Designing an antibody Fv against an OsmC family protein

How does an antibody grip a surface that carries both signs of charge? This site on an OsmC family protein from Actinomycetes combines several arginines, a loop bearing acidic residues and a tryptophan, histidines on a helix, and exposed strand backbone. Covering such polar groups strips away their water, so a binder has to offer something in return.

Target sequence: MRADFTGAHLLHLAAAGCVLNDLYREAGPLGITLDGVRVTARGGFDEGWASTGIVYSVELDTAASAQEQQALVERVDEVAEIPRALRVGTRVERR

Starting heavy and light variable domains: VH: EVQLVESGGGLVQPGGSLRLSCAASGFTFSDFRMHWVRQATGKGLEWVSGILNPSDIQYPDSVKGRFTISRENAKNSLYLQMNSLRAGDTAVYYCARPLQEEDGTRVIKPVWGQGTTVTVSS VL: DIQMTQSPSTLSASVGDRVTITCRASQSVIGLLAWYQQKPGKAPKLLIYKASSLLSGVPSRFSGSGSGTEFTLTISSLQPDDFATYYCKQVYKGYTFGQGTKVEIK

A model of the two together, with the target as the first chain:
Amino acid sequence: MRADFTGAHLLHLAAAGCVLNDLYREAGPLGITLDGVRVTARGGFDEGWASTGIVYSVELDTAASAQEQQALVERVDEVAEIPRALRVGTRVERR
Amino acid sequence: EVQLVESGGGLVQPGGSLRLSCAASGFTFSDFRMHWVRQATGKGLEWVSGILNPSDIQYPDSVKGRFTISRENAKNSLYLQMNSLRAGDTAVYYCARPLQEEDGTRVIKPVWGQGTTVTVSS
Amino acid sequence: DIQMTQSPSTLSASVGDRVTITCRASQSVIGLLAWYQQKPGKAPKLLIYKASSLLSGVPSRFSGSGSGTEFTLTISSLQPDDFATYYCKQVYKGYTFGQGTKVEIK
């Protein structure tokens, strides 16, 4: 594959994509309708090519209350499978 | 402005102990691996320890078992506990934030403190 | 610990000379090697990371090469500002600095 993005971009995209999918999945049981979702993820690598951590943020377009939104994002942070897999080797933190 | 400021250096007898501190500012401290590097007068650079988190700590053989690195991310602080000090530990000790690449697109340059002097002498 | 050996220990050169400094590792560090410049009384300054990547703001007369166990820093045309001590550093397993190469005016 030749691309204008790096393996780091793909790693962080996988975390963001998983969180995005899980927000829609977990919203249903909580009675939350999402009109839009934006997830961004980033992270660093030190000079020895080791991850120094991954951070992600979530923006929701919804009529749901702030308390319902907080419950949703906290639930997704707990259950999302790609962040959970990555946490074996590096920090993955919602900011 | 990114700053690293070391403190805690001084004169100590062989076999004694000393704790160094490094106060970090101007960046998100918890996002970076941090190091201690020392240099004796007229000598080369020697890496002393590195820490990313409690599960990722490294030491060279020369200080292993005698020195302990730690950090308090809530206080933006890096520490070096030095025990069983020897004359050979006499040096200027630097706190350093190494080079880091964010997302493979942005290089974050290294930063060094001004150093704190440790003298181990009878 | 990985041992890093620089050669030469001291090098005398004139402005305009091509300068070459070599660093050898006791085991492969793949390409995880940096070059630093240090002047008396100052903290070291990073020049090159990952063996050959020039840090932004470093003059293009500096270049690095090598992989595995042998690495070279080259200054294509020495300038007055380049008289300093140079260190290699491996970053593959912990850190190890070379013993340094002092570049002096001839």

Numbering runs sequentially along each chain and follows no antibody convention. All structures and binding effects here are computed, and only experiments could confirm them. Each variant is built on and compared with the working design, the best so far.

1. Q: What does heavy p.Asp31Trp / heavy p.Leu52Val / light p.Ile30Thr do to the starting design?
A: The variant is predicted to bind far more weakly and is dropped. Originally, heavy Asp31 forms salt bridges with target Arg42, Arg91 and Arg95, heavy Leu52 rests against target Thr52, and light Ile30 against target Trp49. The new complex cannot be modelled reliably, so its contacts are unknown. Losing an acid among arginines is a plausible cause, but the other changes may contribute.

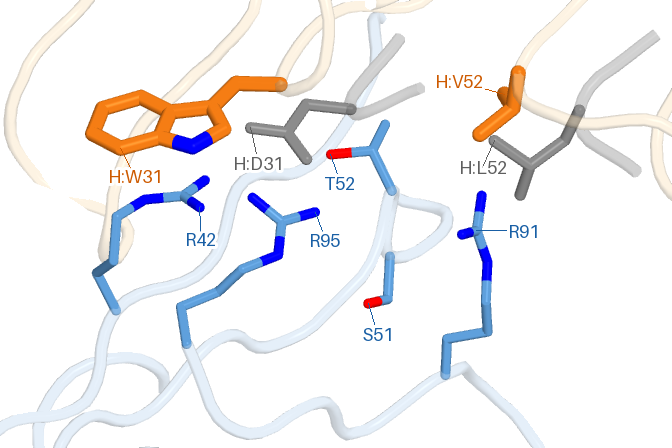
Heavy p.Asp31Trp / p.Leu52Val near target Arg42, Thr52, Arg91 and Arg95, with old side chains gray, new ones orange and target residues blue. Each close-up shows one of several predicted models, with close polar atoms joined by dashes; only those that persist from model to model count as bonds in the text.

2. Q: How does heavy p.Ser55Asp / p.Glu101Gln fare?
A: Predicted binding is about the same, and the working design stays. Heavy position 55 has no lasting target contact with either side chain. Heavy position 101 hydrogen-bonds to target Phe45 backbone to backbone, which glutamine does as readily as glutamate.

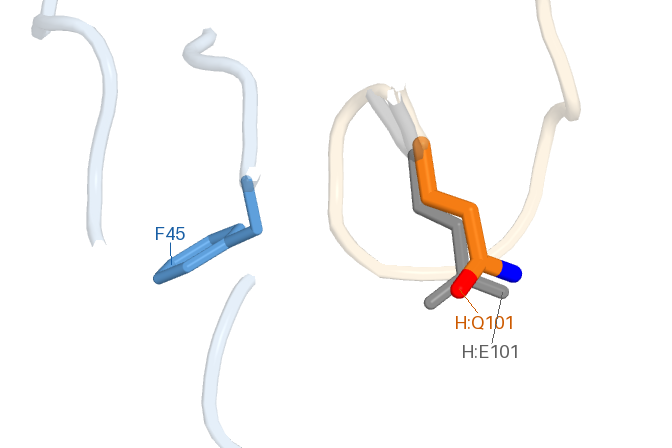
Heavy p.Glu101Gln beside target Phe45.

3. Q: What follows from heavy p.Arg33Tyr / heavy p.Leu52Ile / light p.Leu32Phe?
A: This combination is predicted to bind much worse and is set aside. It removes the charge that pairs heavy Arg33 with target Asp46, and reshapes side chains lying against target Thr52, Gly48 and Trp49. With no dependable model of the variant, lost attraction cannot be told apart from poor fit.

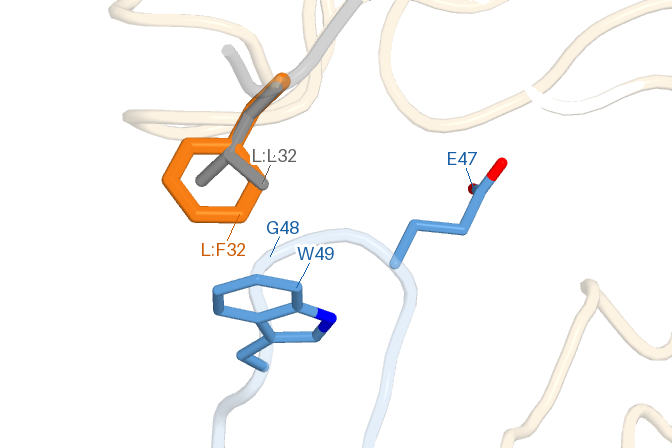
Light p.Leu32Phe beside target Glu47, Gly48 and Trp49.

4. Q: What about heavy p.Thr28Ile / heavy p.Arg106Glu / light p.Tyr95Arg?
A: It is predicted to bind more tightly and becomes the working design. Light Tyr95 gives target Glu47 a hydrogen bond, whereas arginine lies against Glu47 and forms salt bridges with both it and Asp46. A cation beside neighbouring acids is the likeliest explanation, though this variant does not isolate it. Heavy position 28 only grazes the target before and after, and heavy position 106 has no steady partner. Elsewhere, the heavy Ser30 backbone gains a hydrogen bond to target Arg91.

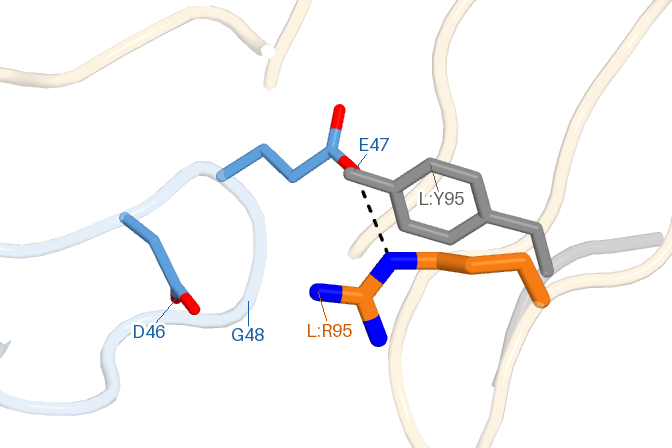
Light p.Tyr95Arg beside target Asp46, Glu47 and Gly48.

5. Q: Where does light p.Val91Thr / p.Arg95Tyr lead?
A: Predicted binding hardly moves, so neither change is kept. Threonine preserves valine's packing against target Glu47 and adds a hydrogen bond to its backbone. Tyrosine trades the salt bridges to target Asp46 and Glu47 for a hydrogen bond to Glu47, and nearby heavy-chain contacts rearrange. A gain and a loss may be cancelling.

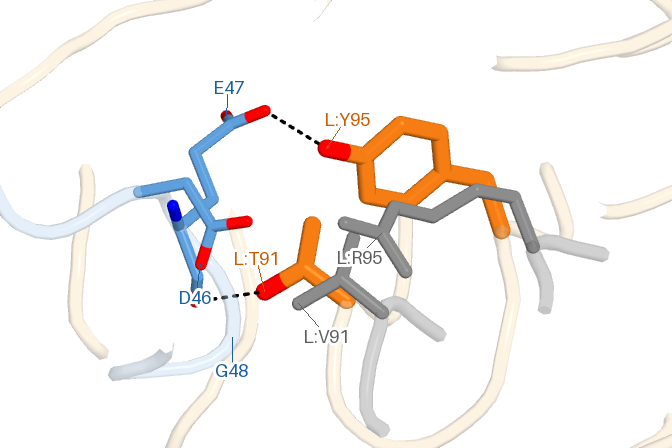
Light p.Val91Thr / p.Arg95Tyr near target Asp46, Glu47 and Gly48.

6. Q: What would you expect of heavy p.Asp31Lys / p.Arg33Asn / p.Glu101Tyr?
A: The variant is predicted to bind worse and is discarded. Heavy Lys31 loses aspartate's salt bridges and brings positive charge toward the target arginines, while heavy Asn33 reduces the salt bridge with target Asp46 to a hydrogen bond. Heavy Tyr101 keeps its backbone bond and adds packing against target Phe45, Asp46 and Trp49, apparently too little to compensate.

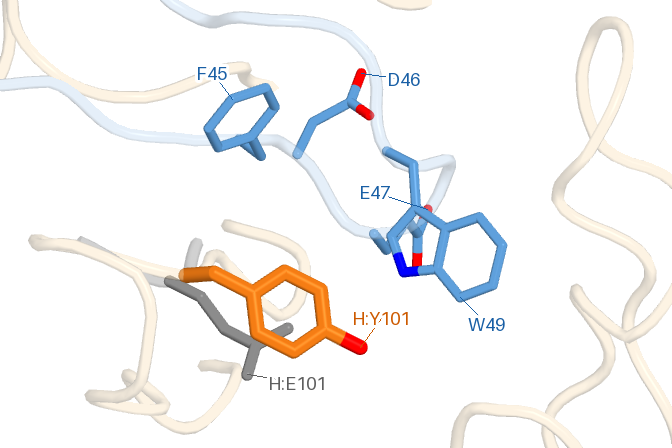
Heavy p.Glu101Tyr near target Phe45, Asp46, Glu47 and Trp49.

7. Q: What does heavy p.Asp103Arg do alone?
A: It is predicted to bind more weakly, so aspartate stays. Heavy Asp103 nestles against target His9, His12 and Arg42, its side chain hydrogen-bonding to His12 and the Gly43 backbone. Arginine holds on only through its own backbone, to His9 and Gly43. The long cation probably cannot fit where the short polar group sits.

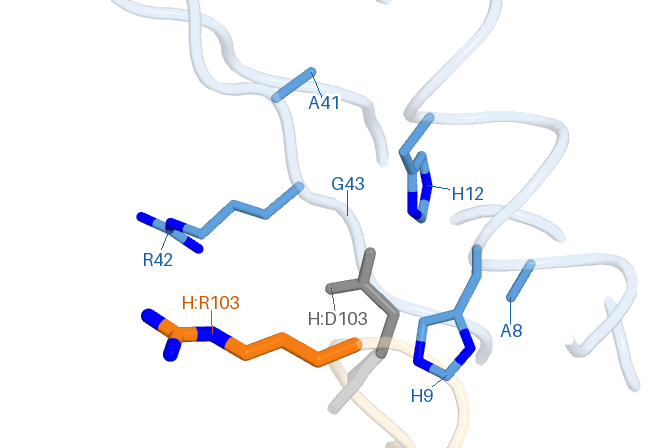
Heavy p.Asp103Arg among target His9, His12, Arg42 and Gly43.

8. Q: And heavy p.Asp103Asn?
A: Binding is predicted to be essentially unchanged, and the working design retains aspartate. Asparagine keeps the hydrogen bonds to target His12 and Gly43 and the packing against His9 and Arg42. This suggests that size and hydrogen bonding matter more here than negative charge.

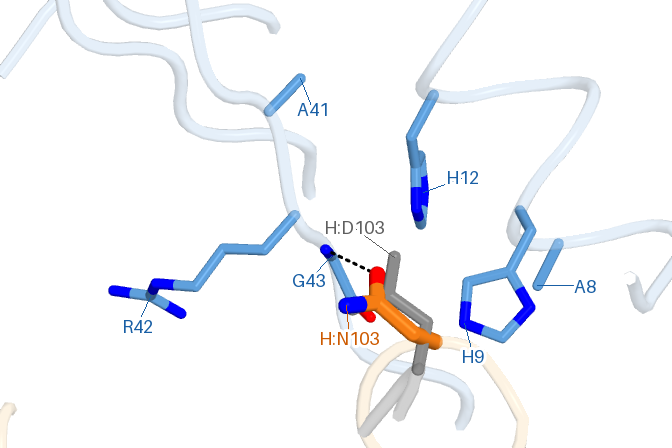
Heavy p.Asp103Asn among target His9, His12, Arg42 and Gly43.

9. Q: How does heavy p.Leu99Tyr / light p.Val91Thr compare?
A: This variant is predicted to bind better, and both changes are carried forward. Heavy position 99 exchanges a backbone hydrogen bond with target Glu47 for packing against it. Light Thr91, similar in shape to valine, still touches Glu47 while its hydroxyl bonds to that residue's backbone. The pair seems to enclose the glutamate more effectively, though neither change can claim sole credit.

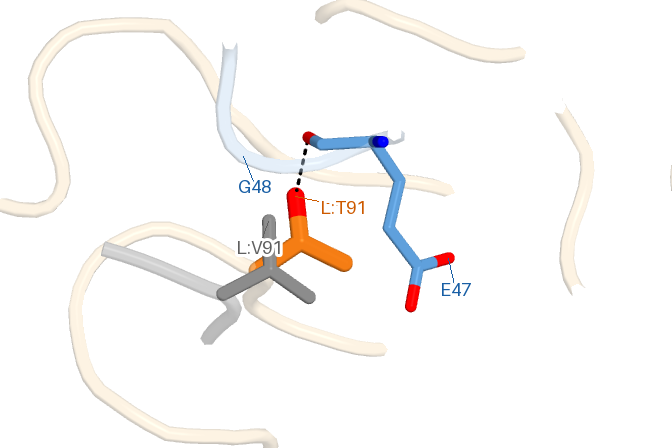
Light p.Val91Thr beside target Glu47 and Gly48.

10. Q: In this setting, what is the effect of light p.Arg95Tyr?
A: With tyrosine the antibody is predicted to bind more weakly, so arginine remains. The ring still leans on target Glu47, but the salt bridges to Asp46 and Glu47 vanish. This isolated change supports a role for positive charge, and fits the cancellation proposed for variant 5.

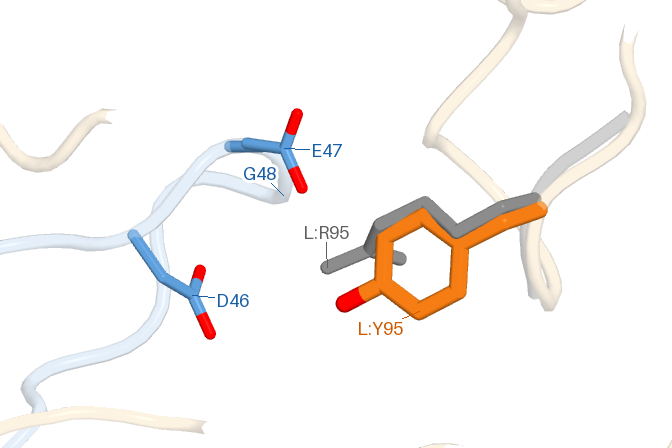
Light p.Arg95Tyr beside target Asp46, Glu47 and Gly48.

11. Q: What comes of heavy p.Asp31Ser / heavy p.Asp103Gly / light p.Arg95Asn?
A: The result is predicted to bind far worse and is rejected. Heavy Ser31 keeps the backbone bond to target Thr52 but no salt bridges. Heavy Gly103 retains backbone bonds but loses the packing and the hydrogen bond to target His12. Light Asn95 scarcely reaches target Glu47, and heavy Glu102 also loses its salt bridge to target Arg42. Backbone contacts seem unable to make up for these combined losses.

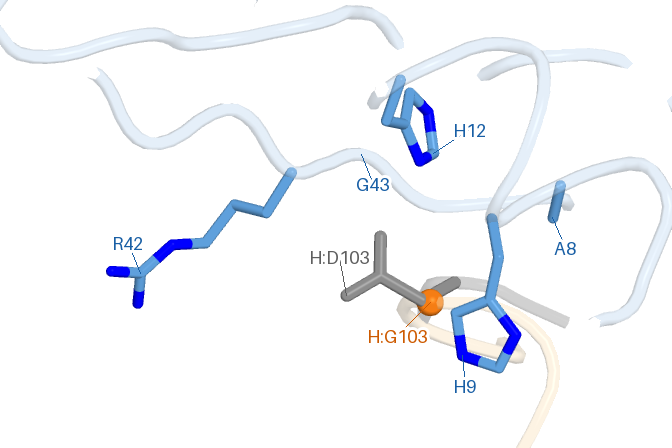
Heavy p.Asp103Gly among target His9, His12, Arg42 and Gly43.

12. Q: What happens with heavy p.Asp31Tyr / light p.Ile30Arg?
A: It is predicted to bind much more weakly, and the working design stands. Heavy Tyr31 reaches target Val55 but gives up the salt bridges to the arginines. Light Arg30 loses isoleucine's contact with target Trp49 and finds no steady replacement. Either loss could matter.

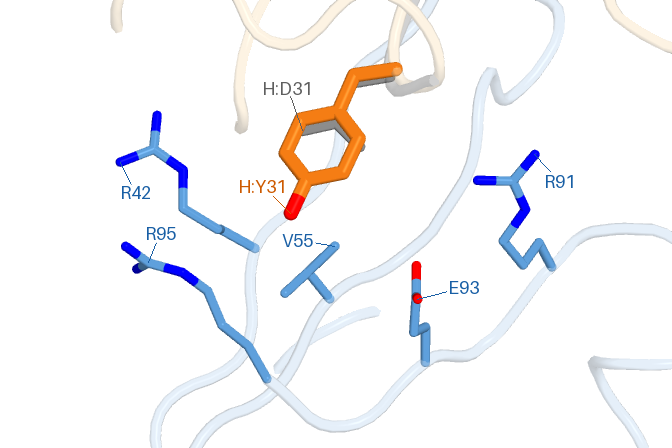
Heavy p.Asp31Tyr near target Arg42, Val55, Arg91 and Arg95.

13. Q: How about heavy p.Ile28Thr / light p.Arg95Tyr?
A: Restoring these starting residues gives a variant predicted to bind worse, which is not adopted. Heavy position 28 merely brushes the target either way. Light Tyr95 touches and hydrogen-bonds to target Glu47 but lacks arginine's salt bridges, probably the main cost given variant 10.

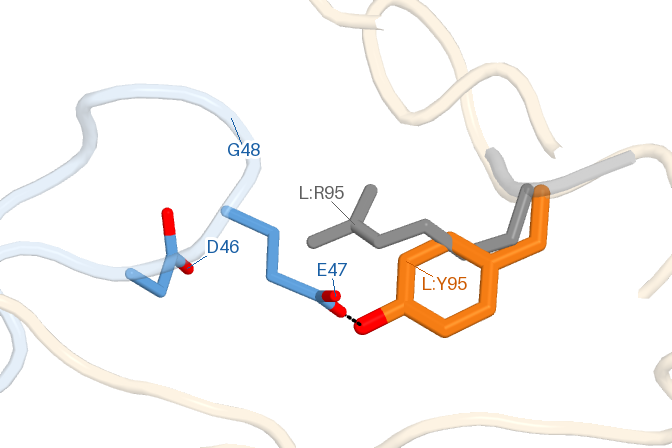
Light p.Arg95Tyr near target Asp46, Glu47 and Gly48.

14. Q: What does heavy p.Ser30Ile bring?
A: The variant is predicted to bind more tightly and takes over as the working design. Serine's hydrogen bonds to target Arg91 and Arg95 give way to isoleucine packing against Arg91, while heavy Ile28 settles onto target Arg95. Arginine has a hydrocarbon stem as well as a charged tip, and covering it may be worth more than hydrogen bonds that water can also supply.

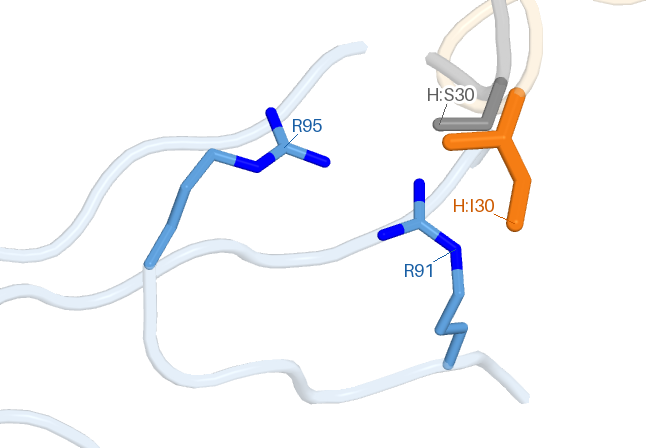
Heavy p.Ser30Ile beside target Arg91 and Arg95.

15. Q: What results from heavy p.Ile30Leu / heavy p.Asp31Val / light p.Leu32Met?
A: This set is predicted to bind far more weakly and is not kept. Heavy Leu30 still lies against target Arg91, and light Met32 against target Gly48 and Trp49. Heavy Val31 cannot form aspartate's salt bridges to target Arg91 and Arg95, making it the leading suspect. Contacts also lapse elsewhere: heavy Ile28 with target Arg95, light Lys50 with target Trp49, and light Arg95 with target Asp46.

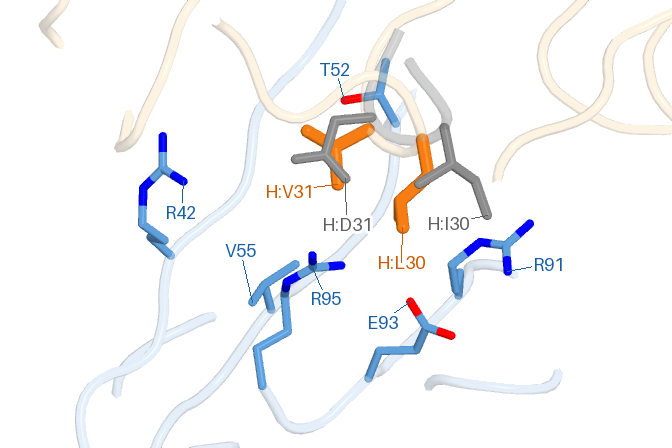
Heavy p.Ile30Leu / p.Asp31Val near target Arg42, Thr52, Arg91 and Arg95.

The best design overall is variant 14, predicted to bind far more tightly than the start, with a confidently modelled interface. It carries heavy p.Thr28Ile / p.Ser30Ile / p.Leu99Tyr / p.Arg106Glu and light p.Val91Thr / p.Tyr95Arg.

Final sequences: VH: EVQLVESGGGLVQPGGSLRLSCAASGFIFIDFRMHWVRQATGKGLEWVSGILNPSDIQYPDSVKGRFTISRENAKNSLYLQMNSLRAGDTAVYYCARPYQEEDGTEVIKPVWGQGTTVTVSS VL: DIQMTQSPSTLSASVGDRVTITCRASQSVIGLLAWYQQKPGKAPKLLIYKASSLLSGVPSRFSGSGSGTEFTLTISSLQPDDFATYYCKQTYKGRTFGQGTKVEIK

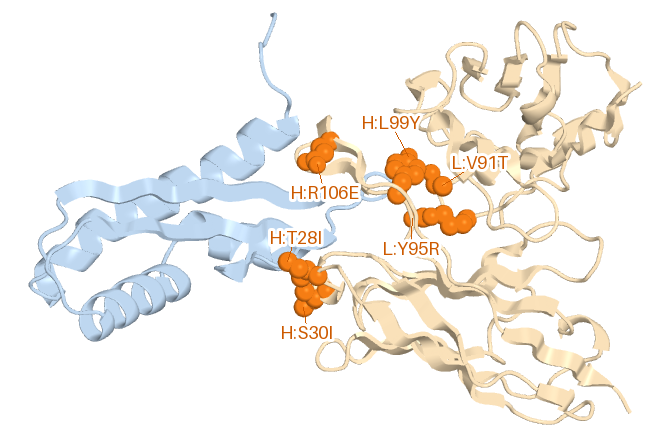
The whole final complex, with the target pale blue, the antibody pale orange and side chains that differ from the start as orange spheres.

So what does this target want? The predictions favor charge matched patch by patch. Target Asp46 and Glu47 suit arginine at light 95, alongside heavy Arg33 and light Lys89, with light Thr91 and heavy Tyr99 fitted around the glutamate. The target arginines suit aspartate at heavy 31, despite target Glu93 nearby, and nonpolar packing from isoleucine at heavy 30. Heavy 103 calls for a short hydrogen-bonding side chain, aspartate or asparagine, while aliphatic light Ile30 and Leu32 cover target Trp49.

The predictions argue against tyrosine at light 95 and a long cation at heavy 103. Every variant replacing heavy Asp31 or Arg33 is also predicted to bind worse, although those replacements always come with other changes.